The binder covers a surface of the target, a DUF6950 domain-containing protein, made mostly of loops and parts of helices. The binder is a 63-residue miniprotein whose second and third helices face this surface.

Target sequence: MISSNSAADPVRGSPQGRQPDWPERLAALTTAAEYRPFDAARWNCGRFAMAAVVACTGQRPSWQHRPTLAEMADTAGFPRVAVPFARAGDVVLATDPDRLGVVLDAGRAAFVGPAGLLRLPITACTIAWRVG

Starting binder sequence: MEPLTPEEIEIWKKYAAYLGLDPEKWSFQAVILHMGDGDVDPEVKAEFRRDVDRAARRRAARA

A model of the two together, with the target as the first chain:
């Protein structure tokens, strides 16, 4: 059913930087998430973005809840970067509605949708955070 | 920004109150994420899940 995500137990003590195999780990996440539908309690944009950070760095982001998603994402300590400079594995925010997502490549980012991953152009994003 | 449906507004108020948050300060999306990600009583989280599913169905029906 809901897999016991080993990323829910990230490697403790790991460096904040990216894991050597981060591209493969991110690809595995997006493959696993391809048809996984949005679920407010179990699989939402925050959980997806967190899983992507764990895939890339081996550590859970220490997000603190804040009045907006952007403010929450800021609390993890990753610096904001201009969206055109975001790279695969970076966290992004799209608006209308506000959603956290993950950059796949120079032109696209992934978000949790009602039937699985939605891919939007990076130009739909307004903020990016450099992960690792 | 698309306006919130009446069902979404009720979810916003209900779960902001449950969390002790001011909905005039905390966005709907932030309240939803707090409920989904937070350490919430499992029975309350199950009710939250049902409320959100119902609201999503009502939004789709309005389109």
């Amino acid at each position: 059913m809901i897999s016991s995500n080993s990323a829910a137990d990230p490697v403790r003590g790991s460096p904040q930087g990216r894991q050597p195999d981060w591209p493969e780990r991110l690809a595995a996440l997006t493959t696993a998430a391809e048809y996984r539908p949005f679920d407010a309690a179990r699989w939402n944009c925050g959980r997806f973005a967190m899983a992507a950070v764990v895939a890339c760095t081996g550590q859970r982001p220490s997000w603190q809840h804040r009045p907006t998603l952007a403010e929450m994402a800021d609390t993890a300590g990753f610096p904001r970067v201009a969206v055109p400079f975001a790279r695969a594995g970076d966290v992004v925010l799209a608006t209308d509605p506000d959603r956290l997502g993950v950059v796949l490549d120079a032109g696209r980012a992934a978000f949790v949708g009602p039937a699985g991953l939605l891919r939007l152009p990076i130009t739909a994003c307004t903020i990016a955070w450099r992960v690792g | 920004m698309e306006p919130l449906t009446p069902e979404e507004i009720e979810i916003w108020k209900k779960y902001a109150a449950y969390l002790g948050l001011d909905p005039e300060k905390w966005s709907f999306q932030a309240v939803i994420l707090h409920m989904g990600d937070g350490d919430v009583d499992p029975e309350v989280k199950a009710e939250f899940r049902r409320d959100v599913d119902r609201a999503a169905r009502r939004r789709a029906a309005r389109a």

One side of the site is the target's loop from Phe38 to Asn44, where two alanines lie between charged residues, followed by helical Gly46 and Arg47. The other runs from His65 through Pro67 to hydrophobic Leu69 and Met72, with the Asp96 loop nearby. All structures and changes in binding here come from computation, not experiment. Each trial is compared with the parent sequence, the best design up to that point.

## Trial 1: position 30

The swap is isoleucine in place of Ala30, a second-helix residue that rests against the target's Pro67. Computed binding goes up, and this becomes the parent sequence. Ile30 reaches the target's Arg66, Thr68, Leu69 and Met72, probably burying hydrophobic surface that alanine leaves uncovered. Nearby contacts shift too: the binder's Ile32 gains the target's Ala40 and Asn44, while its Leu33 loses Leu69.

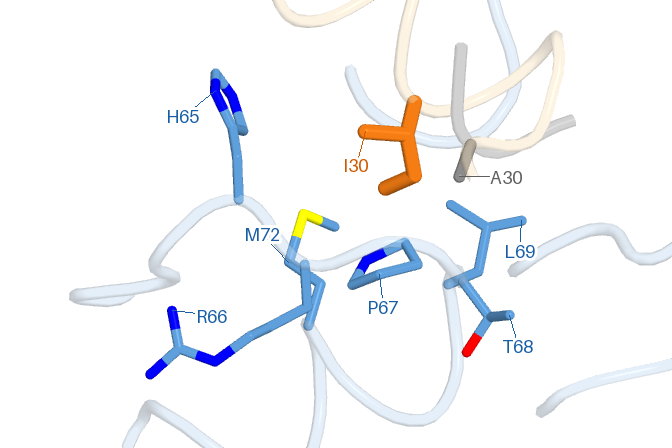
Isoleucine (orange) in place of Ala30 (gray), with the target's His65 to Leu69 and Met72 in blue. Only one of the repeated predictions is pictured each time, with dashes for its possible hydrogen bonds; the text counts only contacts that most of the models share.

## Trial 2: position 3

Asparagine goes in place of Pro3, in the binder's opening loop, which makes no lasting target contact at this position. The variant is predicted to bind much more weakly, and its placement on the target becomes uncertain. Contacts do not explain this, though proline's ring may help by stiffening the loop.

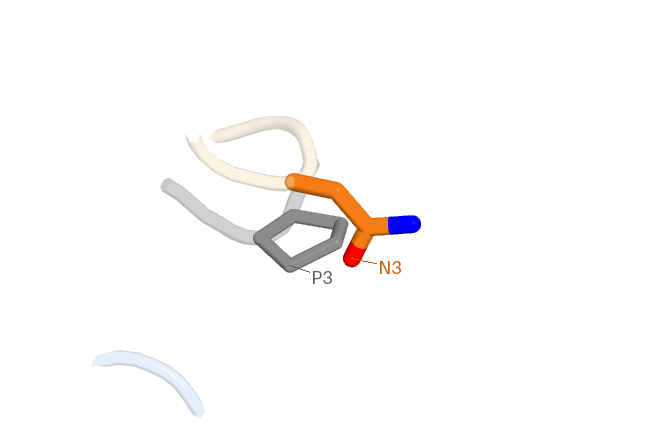
Asparagine in place of Pro3, with no target residue near enough to draw.

## Trial 3: positions 1, 30 and 49

This trial puts isoleucine in place of Met1, valine in place of Ile30 and histidine in place of Arg49. On the target, Met1 touches Asp96, Pro97 and Arg99, Ile30 lies by Leu69 and Met72, and third-helix Arg49 meets Arg42. Computed binding falls sharply, leaving no dependable model of the complex. Any of the swaps could be responsible.

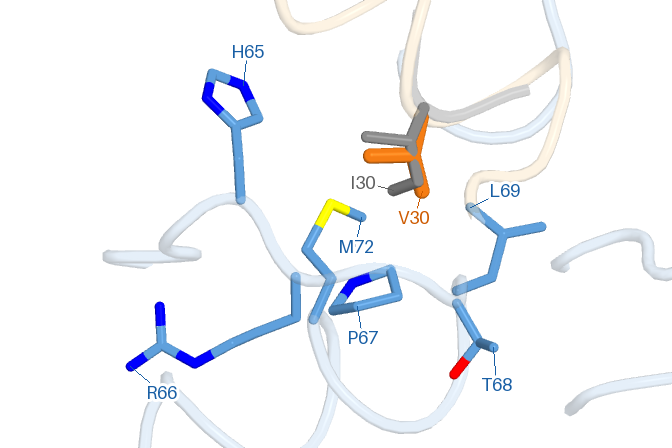
Valine in place of Ile30, beside the target's His65 to Leu69 and Met72.

## Trial 4: positions 30, 48 and 53

Valine in place of Ile30 now comes with tyrosine in place of Phe48 and leucine in place of Asp53. The binder's Phe48 touches the target's Ala41, and its Asp53 forms a salt bridge with Arg42. The result is expected to be a far weaker binder, with no clear position on the target. Leucine cannot form that bridge, but its effect is inseparable from the others.

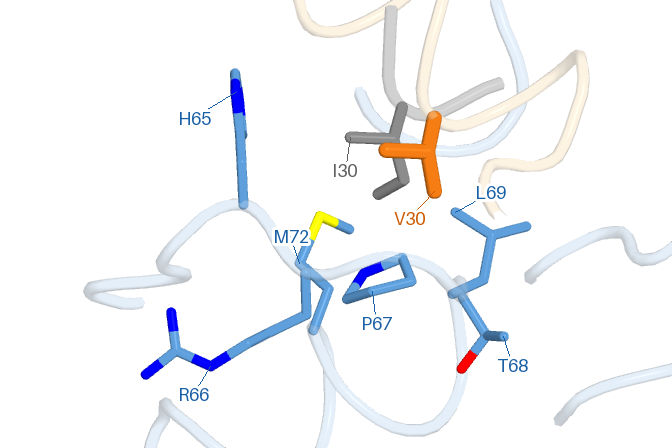
Valine in place of Ile30, near the target's Arg66, Thr68, Leu69 and Met72.

## Trial 5: position 29

Here asparagine stands in place of Gln29, which leans on the target's Leu69 from the second helix. Computed binding drops steeply, and the binder cannot be placed reliably. Asparagine keeps the amide but is a carbon shorter and less suited to helices, so lost reach or a less stable helix may be the cause.

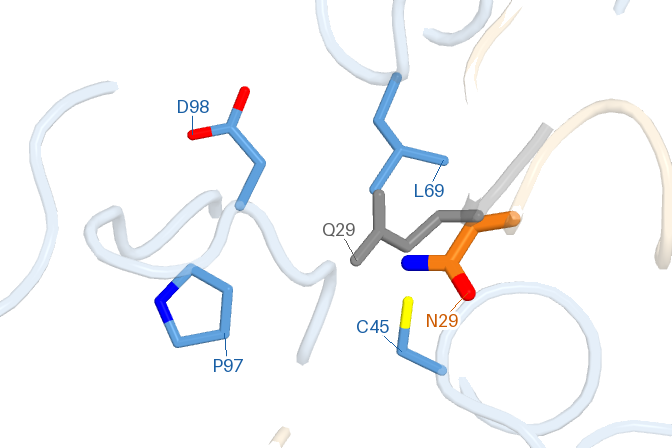
Asparagine in place of Gln29, with the target's Cys45, Leu69, Pro97 and Asp98.

## Trial 6: positions 29, 33 and 52

The swaps are glutamate in place of Gln29, phenylalanine in place of Leu33 and leucine in place of Val52. Gln29 touches the target's Leu69, Leu33 its Gly46 and Met72, and Val52 its Ala40 and Ala41. This combination is predicted to bind far more weakly, in no well-defined arrangement. Crowding from the larger side chains or the new charge could each contribute.

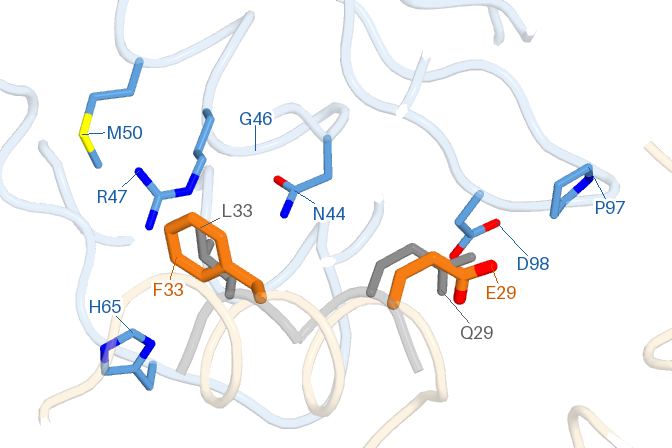
Phenylalanine in place of Leu33 and glutamate in place of Gln29, near the target's Gly46, Arg47, His65 and Asp98.

## Trial 7: position 30

Valine in place of Ile30, the residue spanning the target's Arg66, Thr68, Leu69 and Met72, is tested alone. Computed binding goes down a long way, and the complex is unresolved. This swap could therefore account for trials 3 and 4 by itself. Size alone is no explanation, since smaller alanine serves in the starting design; valine may bring a branch that is awkward in a helix without isoleucine's compensating reach.

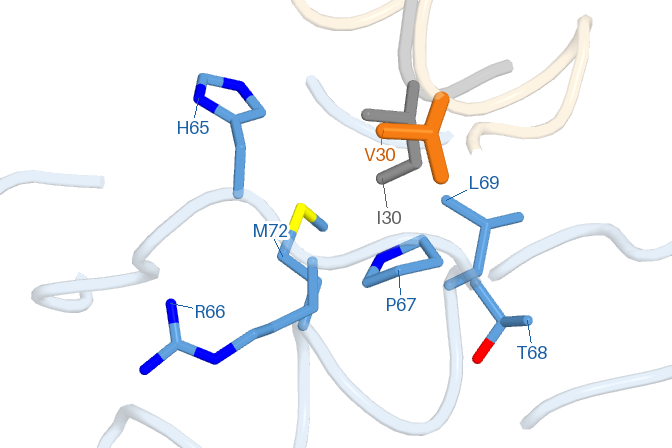
Valine in place of Ile30, facing the target's His65 to Leu69 and Met72.

## Trial 8: positions 26, 49 and 53

Leucine in place of Trp26 joins glutamine in place of Arg49 and glutamate in place of Asp53. Trp26, in a binder loop, covers the target's His65, Arg66 and Pro67; the other two meet its Arg42. A much weaker binder is expected, and no trustworthy complex emerges. Losing the broad aromatic face is a plausible cause, but it is not isolated.

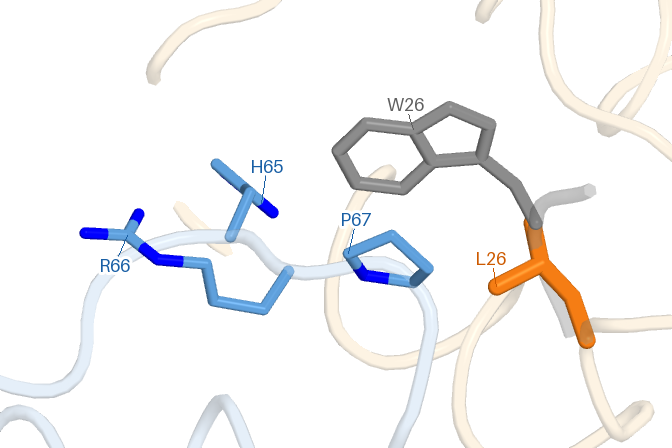
Leucine in place of Trp26, beside the target's His65, Arg66 and Pro67.

## Trial 9: position 33

This swap puts isoleucine in place of Leu33, which sits in the second helix against the target's Gly46 and Met72. The variant is predicted to bind more tightly, so the parent sequence now carries Ile30 and Ile33. The contact partners stay the same. Moving the side chain's branch closer to the backbone may simply fit better over the glycine.

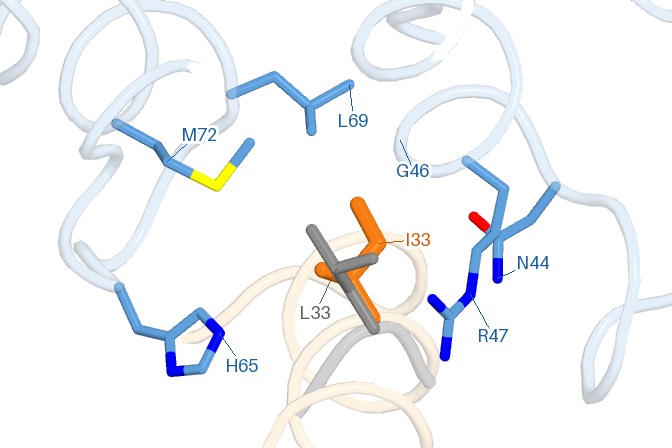
Isoleucine in place of Leu33, with the target's Gly46, Arg47, Leu69 and Met72.

## Trial 10: positions 30, 38 and 52

The binder takes leucine in place of Ile30, threonine in place of Gly38 and leucine in place of Val52. Ile30 adjoins the target's Leu69 and Met72, Val52 touches Ala40 and Ala41, and loop residue Gly38 has no regular partner. Computed binding is far lower, and the docking is doubtful. Altered packing or reduced loop flexibility might explain it.

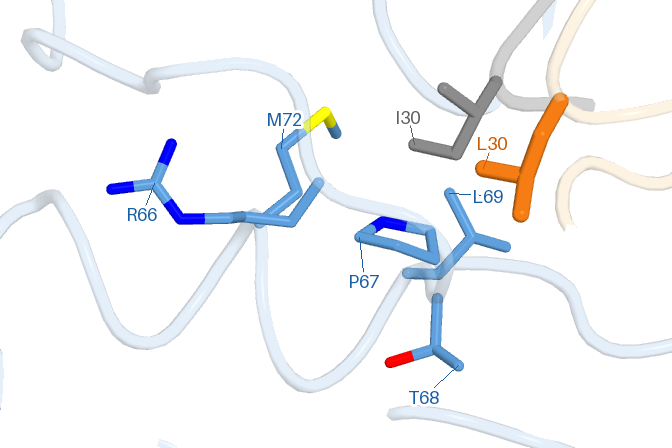
Leucine in place of Ile30, near the target's Arg66 to Leu69 and Met72.

## Trial 11: positions 26, 29 and 30

Next come threonine in place of Trp26, phenylalanine in place of Gln29 and tryptophan in place of Ile30. Together the old residues cover the target's His65 to Leu69 and Met72. The design is expected to be a much weaker binder and has no settled orientation. Removing one ring system and adding two nearby probably disrupts the fit, though individual effects are unknown.

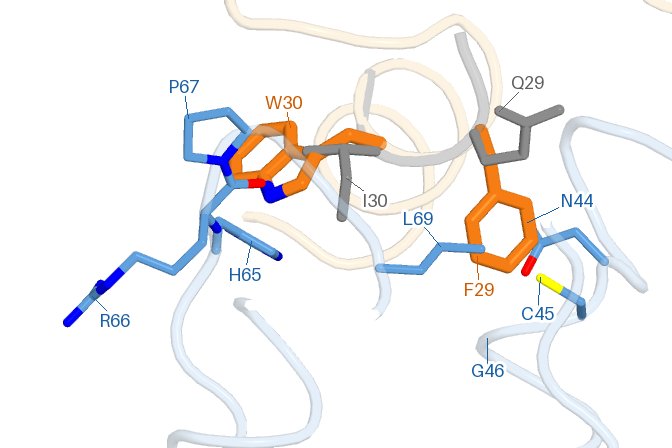
Tryptophan in place of Ile30 and phenylalanine in place of Gln29, laid onto the parent's pose near the target's Gly46, His65, Pro67 and Leu69.

## Trial 12: position 34

Lysine is tried in place of His34, a second-helix residue lying against the target's His65. Computed binding goes down sharply. Lys34 keeps that contact and adds a hydrogen bond to His65, but the binder's Ile33 loses Met72, Val52 loses Ala41 and Asp53 loses its bridge to Arg42. Despite some new contacts elsewhere, the binder seems to sit less favorably with this set of side chains.

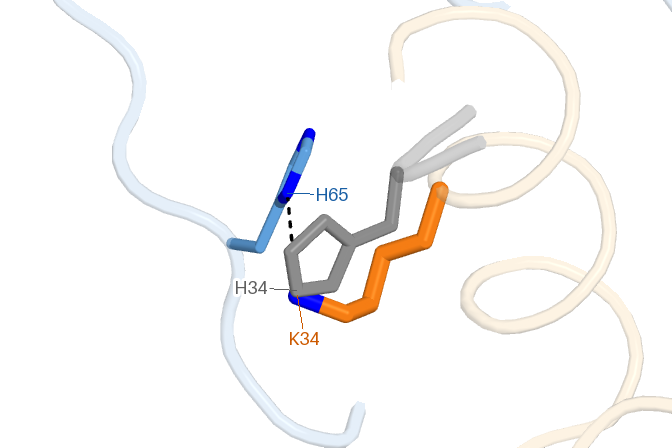
Lysine in place of His34, next to the target's His65.

## Trial 13: positions 25, 48 and 53

Histidine in place of Lys25 accompanies arginine in place of Phe48 and alanine in place of Asp53. Lys25 only grazes the target's Pro67, while Phe48 meets Ala41 and Asp53 pairs with Arg42. The variant is predicted to bind much more weakly, and where it would sit is unclear. Adding positive charge and removing negative charge near the target's Arg42 may both hurt.

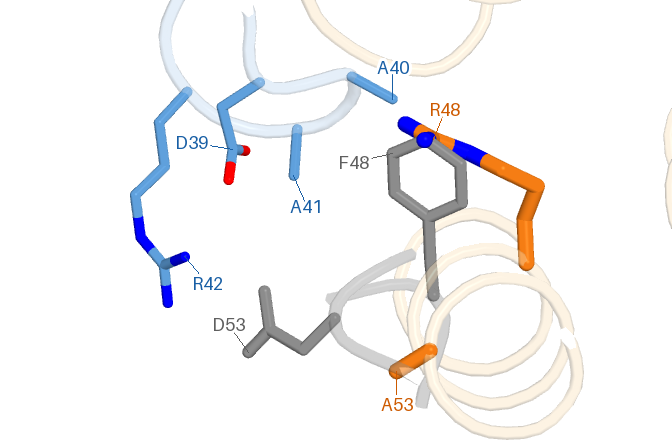
Arginine in place of Phe48 and alanine in place of Asp53, by the target's Asp39 to Arg42.

## Trial 14: position 49

The lone swap is glutamine in place of Arg49, which touches the target's Arg42 despite their like charges. Computed binding declines greatly. Gln49 still touches Arg42 and removes the repulsion, so the contacts leave this unexplained. The swap could also be enough to explain trial 8.

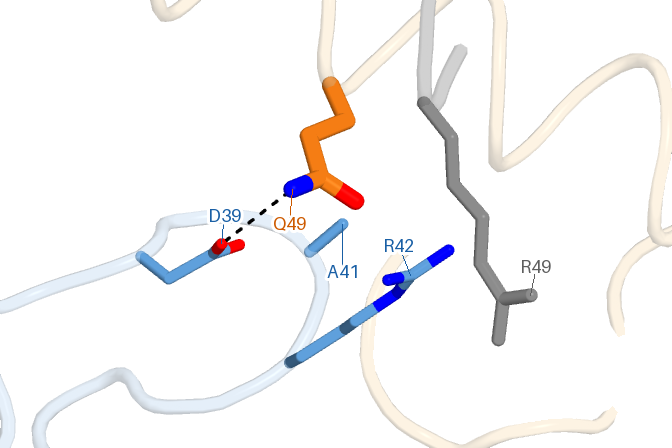
Glutamine in place of Arg49, with the target's Asp39, Ala41 and Arg42.

## Trial 15: position 32

Glutamate goes in place of Ile32, which contacts the target's Ala40 and Asn44 from the second helix. The outcome is expected to be a weaker binder. Glu32 keeps Ala40 but loses Asn44, and the backbone hydrogen bond to the target's Arg47 passes from the binder's Gly36 to Ile33. A charged group probably suits this partly nonpolar spot less well.

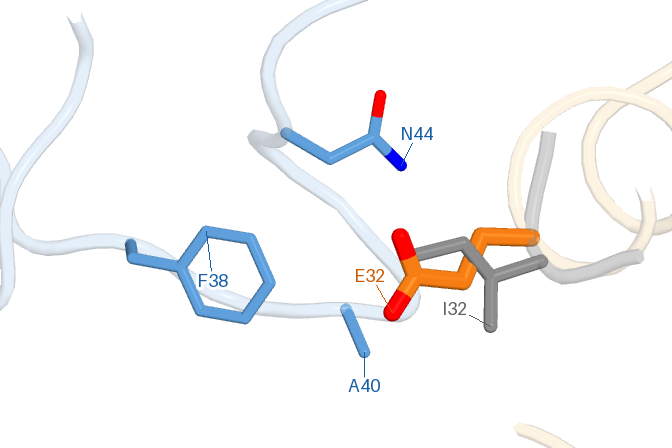
Glutamate in place of Ile32, near the target's Phe38, Ala40 and Asn44.

## Trial 16: position 32

The same position, against the target's Ala40 and Asn44, receives tyrosine in place of Ile32. This variant is predicted to bind far more weakly. Like glutamate, tyrosine touches Ala40 and misses Asn44. Both results suggest a preference for a compact, branched hydrophobic side chain.

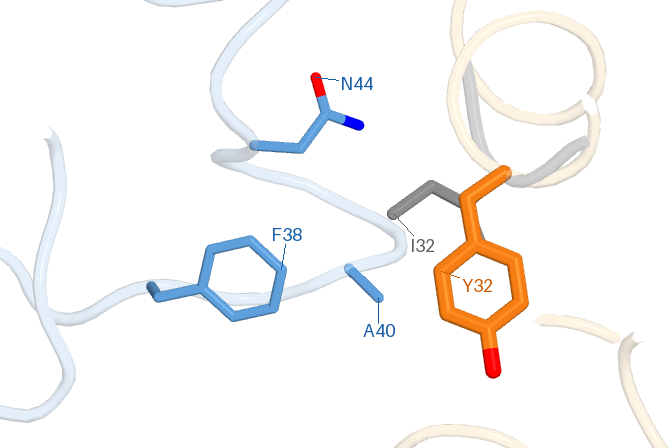
Tyrosine in place of Ile32, beside the target's Phe38, Ala40 and Asn44.

## Trial 17: positions 30, 33 and 48

This trial combines alanine in place of Ile30, phenylalanine in place of Ile33 and methionine in place of Phe48. Both isoleucines touch the target's Met72, Ile33 also meets Gly46, and Phe48 rests on Ala41. Computed binding goes down heavily, with no reliable structure to inspect. Undoing both earlier gains probably contributes, although the methionine may matter too.

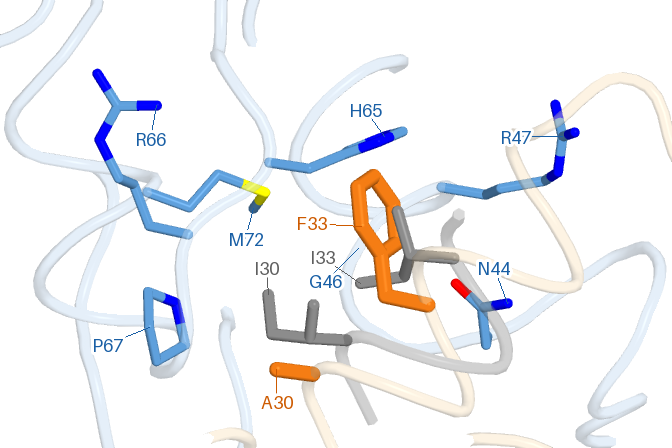
Phenylalanine in place of Ile33 and alanine in place of Ile30, near the target's Gly46, Pro67 and Met72.

## Trial 18: position 53

Valine is put in place of Asp53, a third-helix residue close to the target's like-charged Asp39 and salt-bridged to its Arg42. Much weaker binding is predicted, and the binder's position becomes uncertain. The salt bridge may be worth more than the nearby repulsion costs, and valine is also a poor helix former.

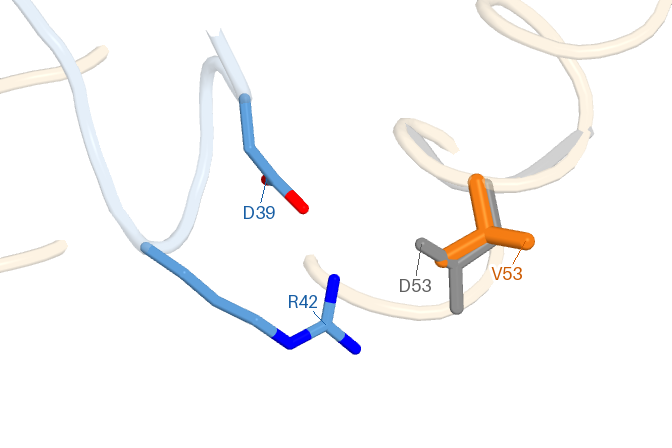
Valine in place of Asp53, laid onto the parent's pose beside the target's Asp39 and Arg42.

## Trial 19: positions 30, 34 and 36

The swaps are serine in place of Ile30, lysine in place of His34 and alanine in place of Gly36. Ile30 touches the target's Arg66, Thr68, Leu69 and Met72, His34 meets His65, and Gly36 makes a backbone hydrogen bond to Arg47. Computed binding goes up, and all three swaps are kept.

Ser30 hydrogen-bonds to the backbone of the target's Arg66 and Pro67, while the binder's Ser27 gives up one of its bonds to Pro67. Lys34 stays against His65. Ala36 keeps the Arg47 bond and adds contact with Ala41, and the binder's Asp37 now meets Arg47. No single swap can take the credit, but set beside trial 12, this suggests that the effect of Lys34 depends on its neighbors.

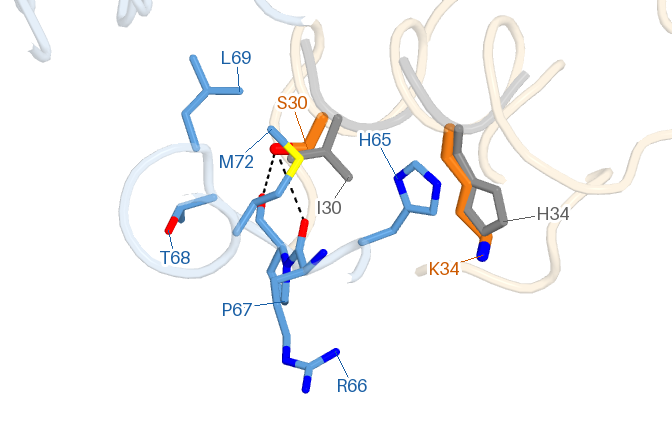
Serine in place of Ile30 and lysine in place of His34, with the target's His65 to Leu69 and Met72.

## What the predictions favor

The best design comes from trial 19 and differs from the start at Ser30, Ile33, Lys34 and Ala36. It is expected to be a far stronger binder than the starting design, and its interface is modelled with confidence.

Final binder sequence: MEPLTPEEIEIWKKYAAYLGLDPEKWSFQSVIIKMADGDVDPEVKAEFRRDVDRAARRRAARA

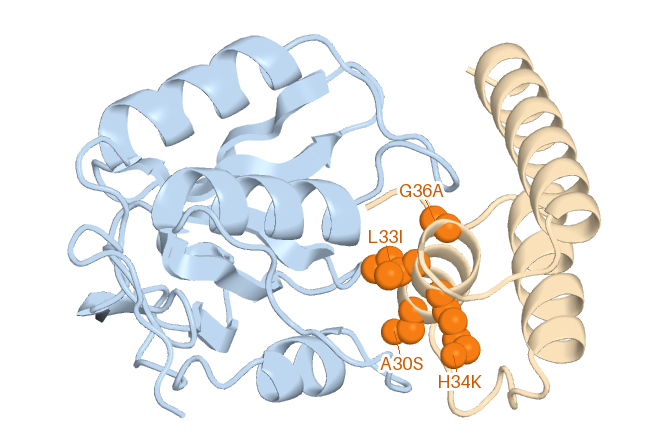
The final complex, with the target pale blue, the binder pale orange and side chains that differ from the start as orange spheres.

The binder's second helix carries the center of the interface. The predictions favor isoleucine at 33 over the target's Gly46 and Met72, isoleucine at 32 against Ala40, and glutamine at 29 beside Leu69. Position 30 can use isoleucine for hydrophobic contact or, together with Lys34 and Ala36, serine to bond to the target's backbone. Just before this helix, Trp26 covers the target's His65 to Pro67 and Ser27 bonds to Pro67, though neither is tested alone.

Along the target's Asp39 to Arg42 loop, the favored design has hydrophobic Phe48 and Val52 against the alanines, also untested singly, and keeps Arg49 and Asp53 beside Arg42. Its Asp37 forms another salt bridge, with the target's Arg47.

The predictions argue against valine at 30, asparagine at 29, glutamate or tyrosine at 32, and lysine at 34 introduced alone. They also disfavor trading Arg49 for glutamine or Asp53 for valine, even though each removes a like-charge pairing, and replacing Pro3 with asparagine, even though it lies away from the interface.